# Shaping a minibinder against a DUF5329 protein

The starting design is an 88-residue minibinder with four helices, and the model cannot place it on the target with any confidence. That target is a DUF5329 domain-containing protein from Cellvibrionaceae, possibly just one domain of it.

Target: MLVSSHAATAADQQTEAEREIQYLITFVADSGASFVRNGTAHDAKEAAGHLAMKYRNASRYAKTADDFIDNLASKSSITRRLYTVTTADGRELTASEWLHSALDEYRQSVSASSP

Starting binder: QSRERNREIARLIRQLIDLVKDDGDVDPFIIEAIERLRRKAQGNSELVNFLRDFYSFIIDARRRGELDKAQLERFERRLREFLRQLEQ

A model of the two together, with the target as the first chain:
């Protein structure tokens, strides 16, 4: 089924970014992962709350979900340490890698499921 | 000091406290928040002097790549004391 040919507006792009960012925050909250910032581990709910707080206070730096990950969710701007994640199944990776992968999977699922 | 000015200073202190968080991970925009509050706080020398010290702490943390979490907690407690004084 073809998607409507209506041109996306700036408001539509903002809504899409908000939807994707909310997906990412919920993904973190439900992941069971451990999120490490500056050497301190946080459970999934704490990590999701922290990301939501950054989005509320700094949304001007998150025009897309990609920008949200790169600008707000990847590393401490003060210490320059990368945020890292230990997933529930024990994999260790950067928050950037983990969130970009989750975003890519979300986008593929939305495209593949074209109702 | 005008009542409206004190309310704005209190709002900016609350915003700064939110950015500081107890987990020791400081929001990357804390420098901007400190400077915004410092400009509004002109005339309150205690608060201005405190904000200068806090700014220096953040700049030193950036230079060293380390954040002293105990010292950050002390700055947060002091911010809450200023807030309490303004809201009396």

Every structure and outcome here is computed, not measured. Each trial swaps residues in the baseline, the best binder so far, and is judged against it.

## Trial 1

Leucine 19 to alanine and glutamate 66 to arginine leave predicted binding about the same. The swaps trim a side chain in helix 1 and reverse a loop charge, but the binder still has no dependable placement. Neither is kept.

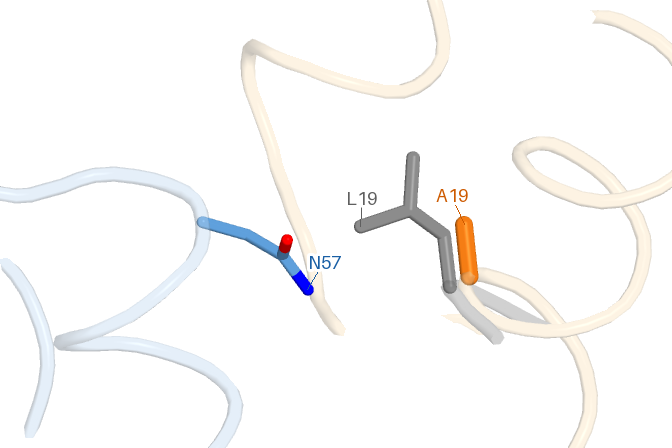
Leucine 19 to alanine near target Asn57, with the old side chain gray, the new one orange and target residues blue. Dashes in these pictures mark polar contacts in a single prediction; the text goes by what most predictions agree on, which may be fewer bonds.

## Trial 2

Aspartate 60 to arginine is predicted to make little difference to binding. The new arginine in helix 3 finds no consistent partner on the target, and the baseline stays.

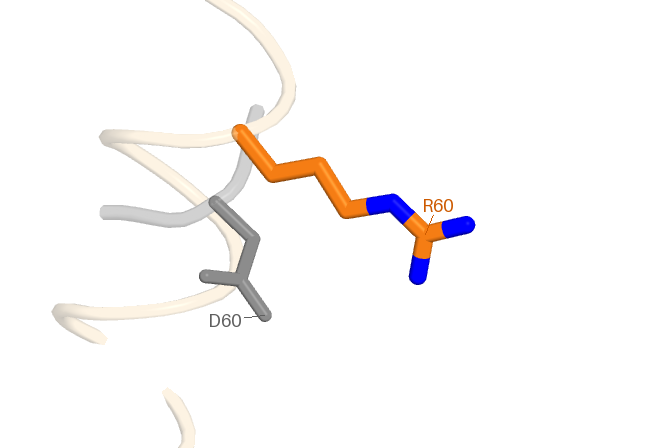
Aspartate 60 to arginine, with no target residue close enough to draw.

## Trial 3

Together, arginine 62 to glutamate and glutamate 66 to aspartate are predicted to impair binding. Helix 3 turns more acidic and the next loop gets a shorter side chain. Neither design docks reliably, so contacts cannot explain the loss. Both swaps are dropped.

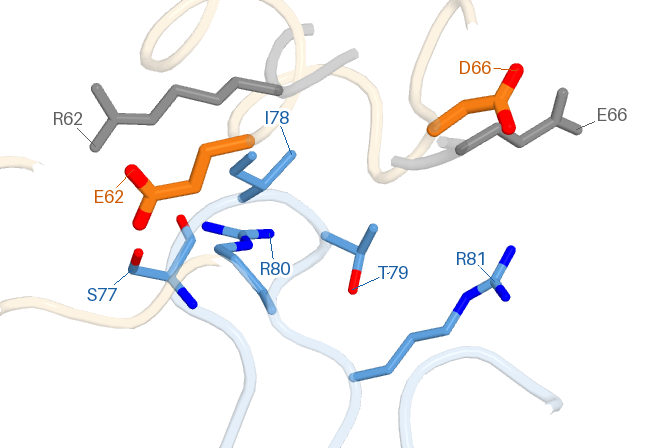
Arginine 62 to glutamate and glutamate 66 to aspartate, with target Ser77 through Arg81.

## Trial 4

With lysine 69 to arginine, predicted binding is essentially unchanged. Helix 4 keeps its positive charge, the placement remains uncertain, and lysine stays.

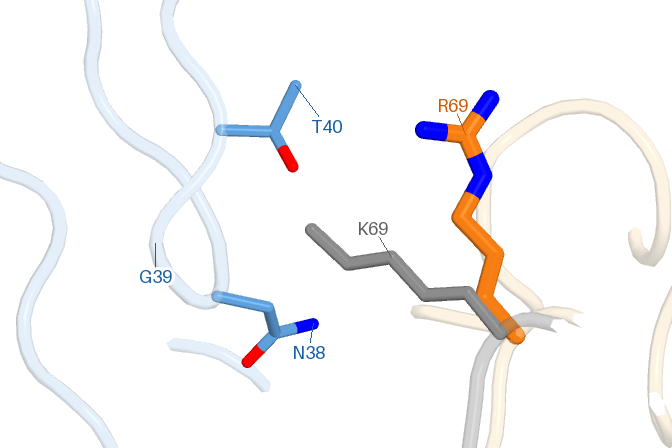
Lysine 69 to arginine, with target Asn38, Gly39 and Thr40.

## Trial 5

Aspartate 22 to glycine and phenylalanine 29 to valine are predicted to improve binding. The binder now settles into a definite position. Gly22, in helix 1, hydrogen-bonds through its backbone to target His50, while Val29, in helix 2, rests against target Asn57, Ala58 and Tyr61. Smaller side chains may let the binder approach more closely, though neither swap can be credited alone. Both enter the baseline.

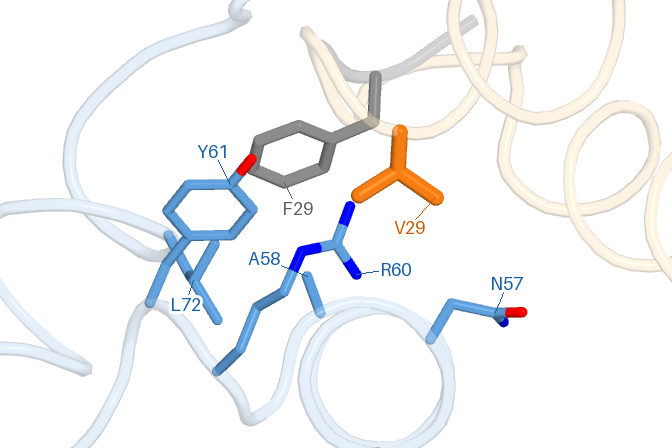
Phenylalanine 29 to valine, with target Asn57, Ala58, Arg60, Tyr61 and Leu72.

## Trial 6

Aspartate 18 to histidine is predicted to impair binding. From helix 1, Asp18 forms a salt bridge with target Arg56 and a hydrogen bond with target Asn57. Histidine lacks the negative charge, which probably explains why the placement becomes uncertain. Aspartate stays.

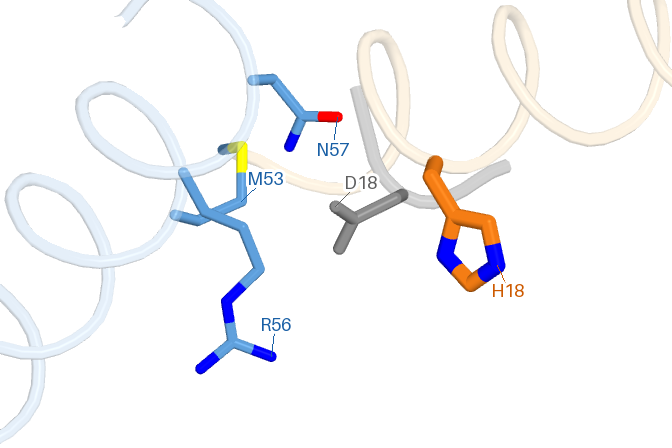
Aspartate 18 to histidine, with target Met53, Arg56 and Asn57.

## Trial 7

Combining aspartate 18 to methionine, valine 26 to tryptophan and valine 29 to leucine is predicted to impair binding. The docking becomes unreliable. Methionine cannot replace the salt bridge to target Arg56. In the loop after helix 1, Val26 lies against target Met53 and Lys54, where tryptophan may be too bulky, and leucine may likewise crowd Val29's spot. Any of these could be responsible, and none is kept.

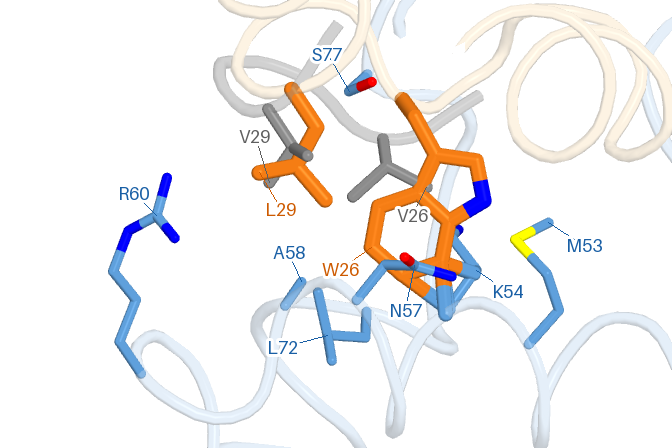
Valine 26 to tryptophan and valine 29 to leucine, with target residues including Met53, Lys54, Asn57 and Ala58.

## Trial 8

Aspartate 23 to asparagine, paired with aspartate 25 to glutamate, is predicted to impair binding. In the baseline loop, Asp23 makes a salt bridge with target Arg37, and Asp25 hydrogen-bonds to target Ser76 and Tyr83. One swap removes a charge and the other pushes a carboxylate farther out. Either might explain why the model loses track of the binder's position, and both are discarded.

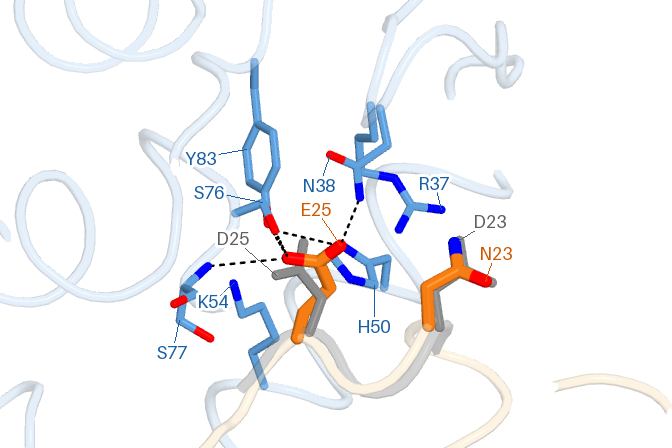
Aspartate 23 to asparagine and aspartate 25 to glutamate, with target residues including Arg37, Ser76 and Tyr83.

## Trial 9

Aspartate 18 to glycine and glutamate 32 to aspartate are predicted to impair binding, and no clear placement survives. Glycine gives up the pairing with target Arg56. Glu32, in helix 2, forms a salt bridge with target Arg60 and a hydrogen bond with target Tyr61, which a shorter acid may struggle to reach. Since replacing Asp18 alone was already costly, Glu32's share is unclear. The baseline holds.

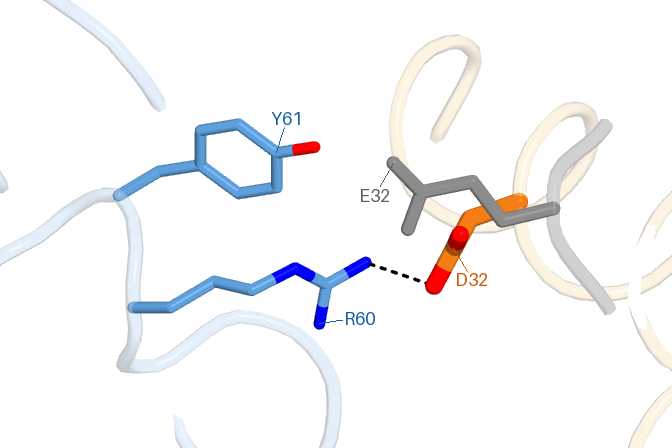
Glutamate 32 to aspartate, with target Arg60 and Tyr61.

## Trial 10

Aspartate 25 to tyrosine, glycine 65 to serine and leucine 67 to proline are predicted to impair binding severely. The binder no longer docks convincingly, and all are dropped. Gly65 and Leu67 only graze the target, so the likelier cause is a large ring displacing Asp25 from its hydrogen bonds. Proline could also distort its own loop.

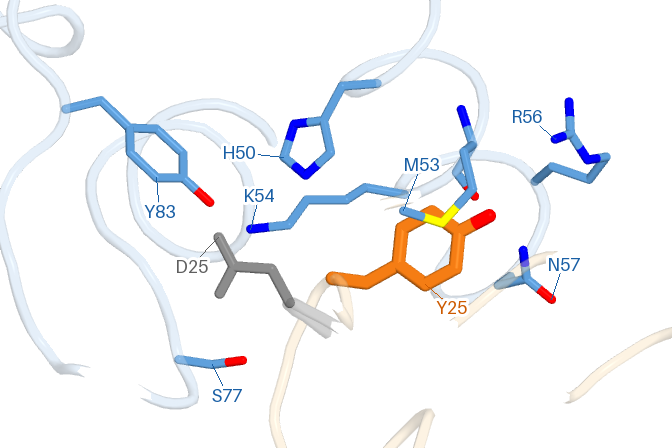
Aspartate 25 to tyrosine, laid onto the earlier design's pose, with target residues including Lys54, Ser77 and Tyr83.

## Trial 11

Aspartate 27 to tyrosine is predicted to improve binding greatly. This loop position keeps its backbone hydrogen bond to target Ser77, and the ring now lies against target Ser77 and Ile78. Covering the greasy isoleucine plausibly suits a ring better than a carboxylate.

The neighbors adjust too. Binder Asp23 gains a hydrogen bond to target Asn38 and binder Asp25 gains one to target Ser77, while binder Val26 loses its backbone bond to that serine. Tyr27 joins the baseline.

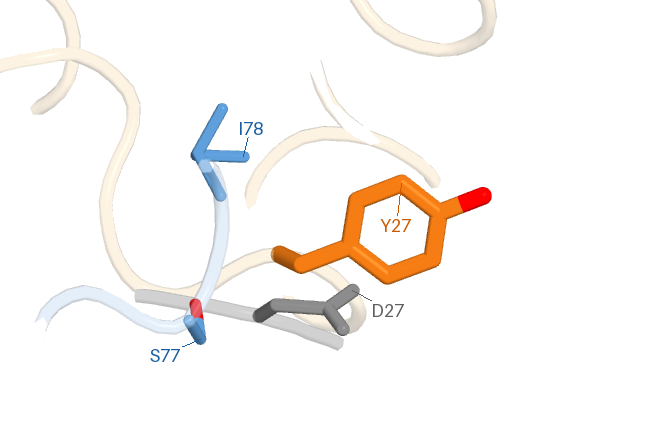
Aspartate 27 to tyrosine, with target Ser77 and Ile78.

## Trial 12

Aspartate 25 to asparagine and arginine 62 to glutamate are predicted to impair binding sharply. The placement is lost, and neither is kept. Asp25 now pairs with target Lys54 and hydrogen-bonds to target Ser76, Ser77, Tyr83 and the backbone of Ser77 and Ile78. Asparagine is similar in size but neutral, and turns one acceptor into a donor.

Glutamate should relieve the repulsion between binder Arg62 and target Arg80, so suspicion falls on position 25. Still, Glu62 also featured in the loss in trial 3.

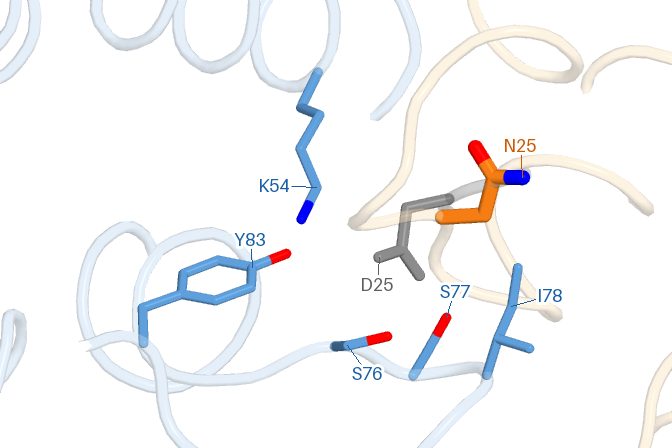
Aspartate 25 to asparagine, with target Lys54, Ser76, Ser77, Ile78 and Tyr83.

## Trial 13

Leucine 19 to isoleucine, glycine 22 to asparagine and proline 28 to tyrosine are predicted to impair binding. Ile19 and Asn22 both pick up contact with target Met53, but Tyr28 merely brushes target Tyr61, against which the proline sat closely. Binder Asp23 also loses its bond to target Asn38, and binder Asp25 its salt bridge to target Lys54. Replacing flexible glycine and rigid proline may reshape the loop. The set is dropped.

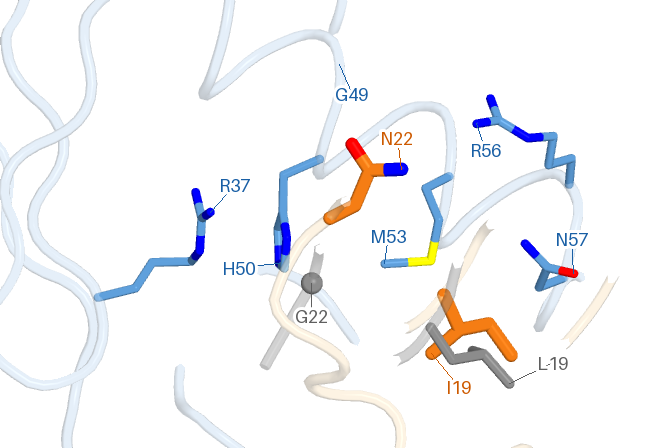
Glycine 22 to asparagine and leucine 19 to isoleucine, with target residues including His50, Met53 and Asn57.

## Trial 14

Isoleucine 31 to leucine is predicted to impair binding. Neither residue touches the target consistently from this helix 2 position, so the contacts offer no explanation. Isoleucine stays.

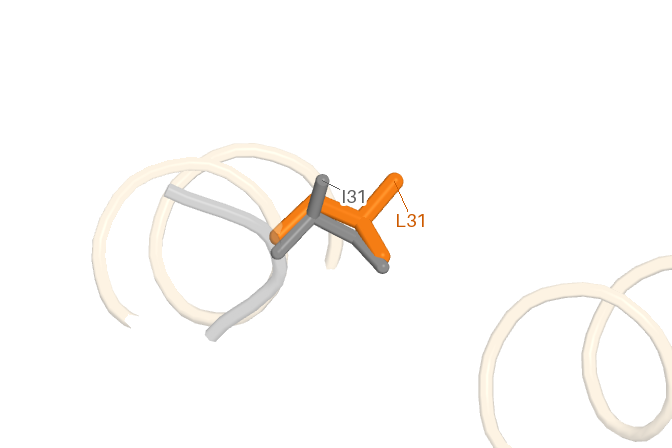
Isoleucine 31 to leucine, with no target residue near enough to show.

## Trial 15

Leucine 19 to isoleucine, phenylalanine 54 to leucine and arginine 62 to tyrosine are predicted to improve binding. Ile19 meets target Asn57 as leucine did, and position 54 still makes no lasting target contact. Arg62 sat near the like charge of target Arg80, whereas Tyr62 leans on target Ile78 and hydrogen-bonds to Arg80 through backbone.

That makes Tyr62 the likeliest contributor, though it is not tested alone. The gain comes despite binder Asp25 losing its salt bridge to target Lys54. All three swaps carry forward.

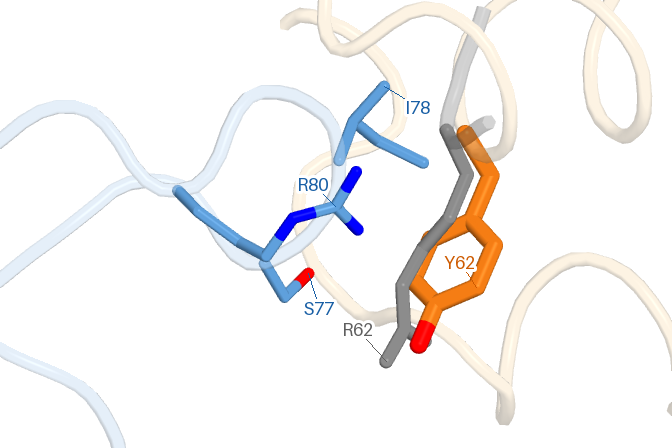
Arginine 62 to tyrosine, with target Ser77, Ile78 and Arg80.

## Trial 16

Valine 26 to phenylalanine and lysine 69 to isoleucine are predicted to impair binding heavily. Val26 sits against target Met53 and Lys54, again with a backbone bond to target Ser77. Phenylalanine trades these for target Ala58, Tyr61 and Leu72. Isoleucine, meanwhile, cannot make Lys69's hydrogen bonds to target Thr40 and the backbone of target Arg37.

Binder Asp23 and Asp25 each lose hydrogen bonding too, suggesting a displaced loop. The swaps' effects cannot be separated, and both are dropped.

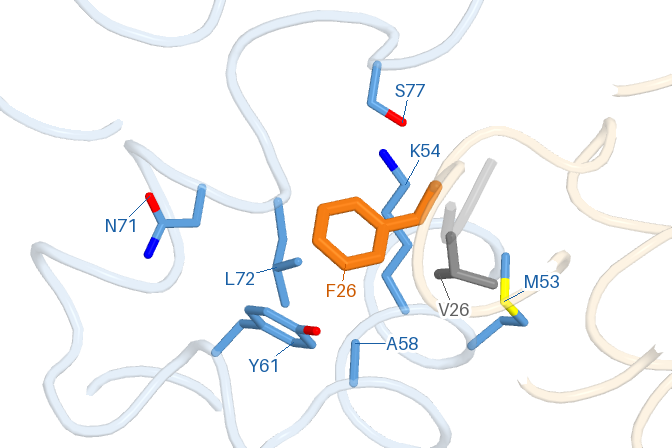
Valine 26 to phenylalanine, with target residues including Met53, Lys54, Ala58, Tyr61 and Leu72.

## Trial 17

Tyrosine 62 to histidine leaves predicted binding roughly level. Histidine keeps the contact with target Ile78 and the backbone bond to target Arg80, adding packing and further hydrogen bonding with that arginine. Either ring seems to serve, and tyrosine stays.

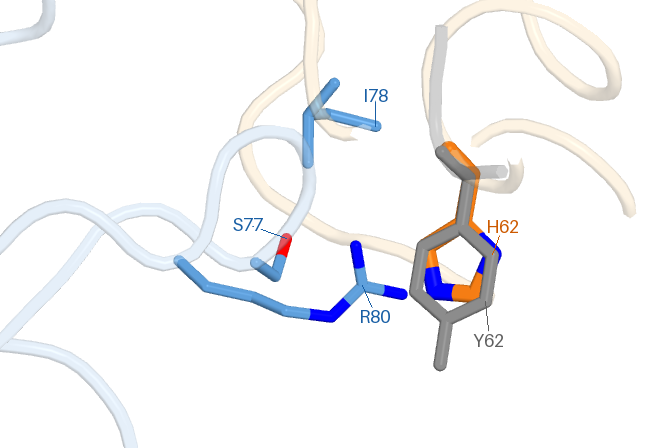
Tyrosine 62 to histidine, with target Ser77, Ile78 and Arg80.

## The resulting design

The best design comes from trial 15 and carries Ile19, Gly22, Tyr27, Val29, Leu54 and Tyr62. Its interface is modelled confidently, and it is predicted to bind far better than the start.

Final binder: QSRERNREIARLIRQLIDIVKGDGDVYPVIIEAIERLRRKAQGNSELVNFLRDLYSFIIDAYRRGELDKAQLERFERRLREFLRQLEQ

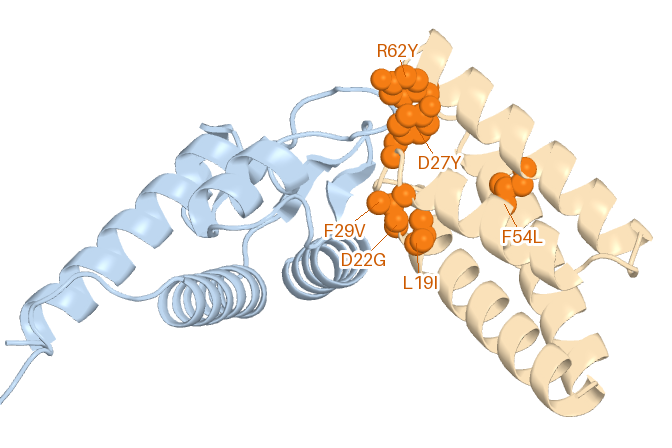
The final complex, with the target pale blue, the binder pale orange and side chains that differ from the start as orange spheres.

## What this target wants

The predictions favor an interface centered on the binder's first loop. Asp25 supplies a short, charged acceptor for target Ser76, Ser77, Tyr83 and nearby backbone. Rings at binder positions 27 and 62 cover target Ile78: tyrosine at 27, and tyrosine or histidine at 62.

Around this center, the favored designs pair binder Asp18, Asp23 and Glu32 with target Arg56, Arg37 and Arg60, respectively. They keep Gly22 by target His50, and compact valines at 26 and 29 against the target helix spanning Met53 to Ala58. Binder Gln15 and Ile19 meet target Asn57, while Lys69 donates hydrogen bonds to target Thr40 and the Arg37 backbone.

The models argue against removing the acid at 18, replacing Asp25 even conservatively, putting an aromatic at 26, or leaving a positive charge at 62 beside target Arg80. Only the first of these rests on a swap made alone, so the others remain inferences from combined changes.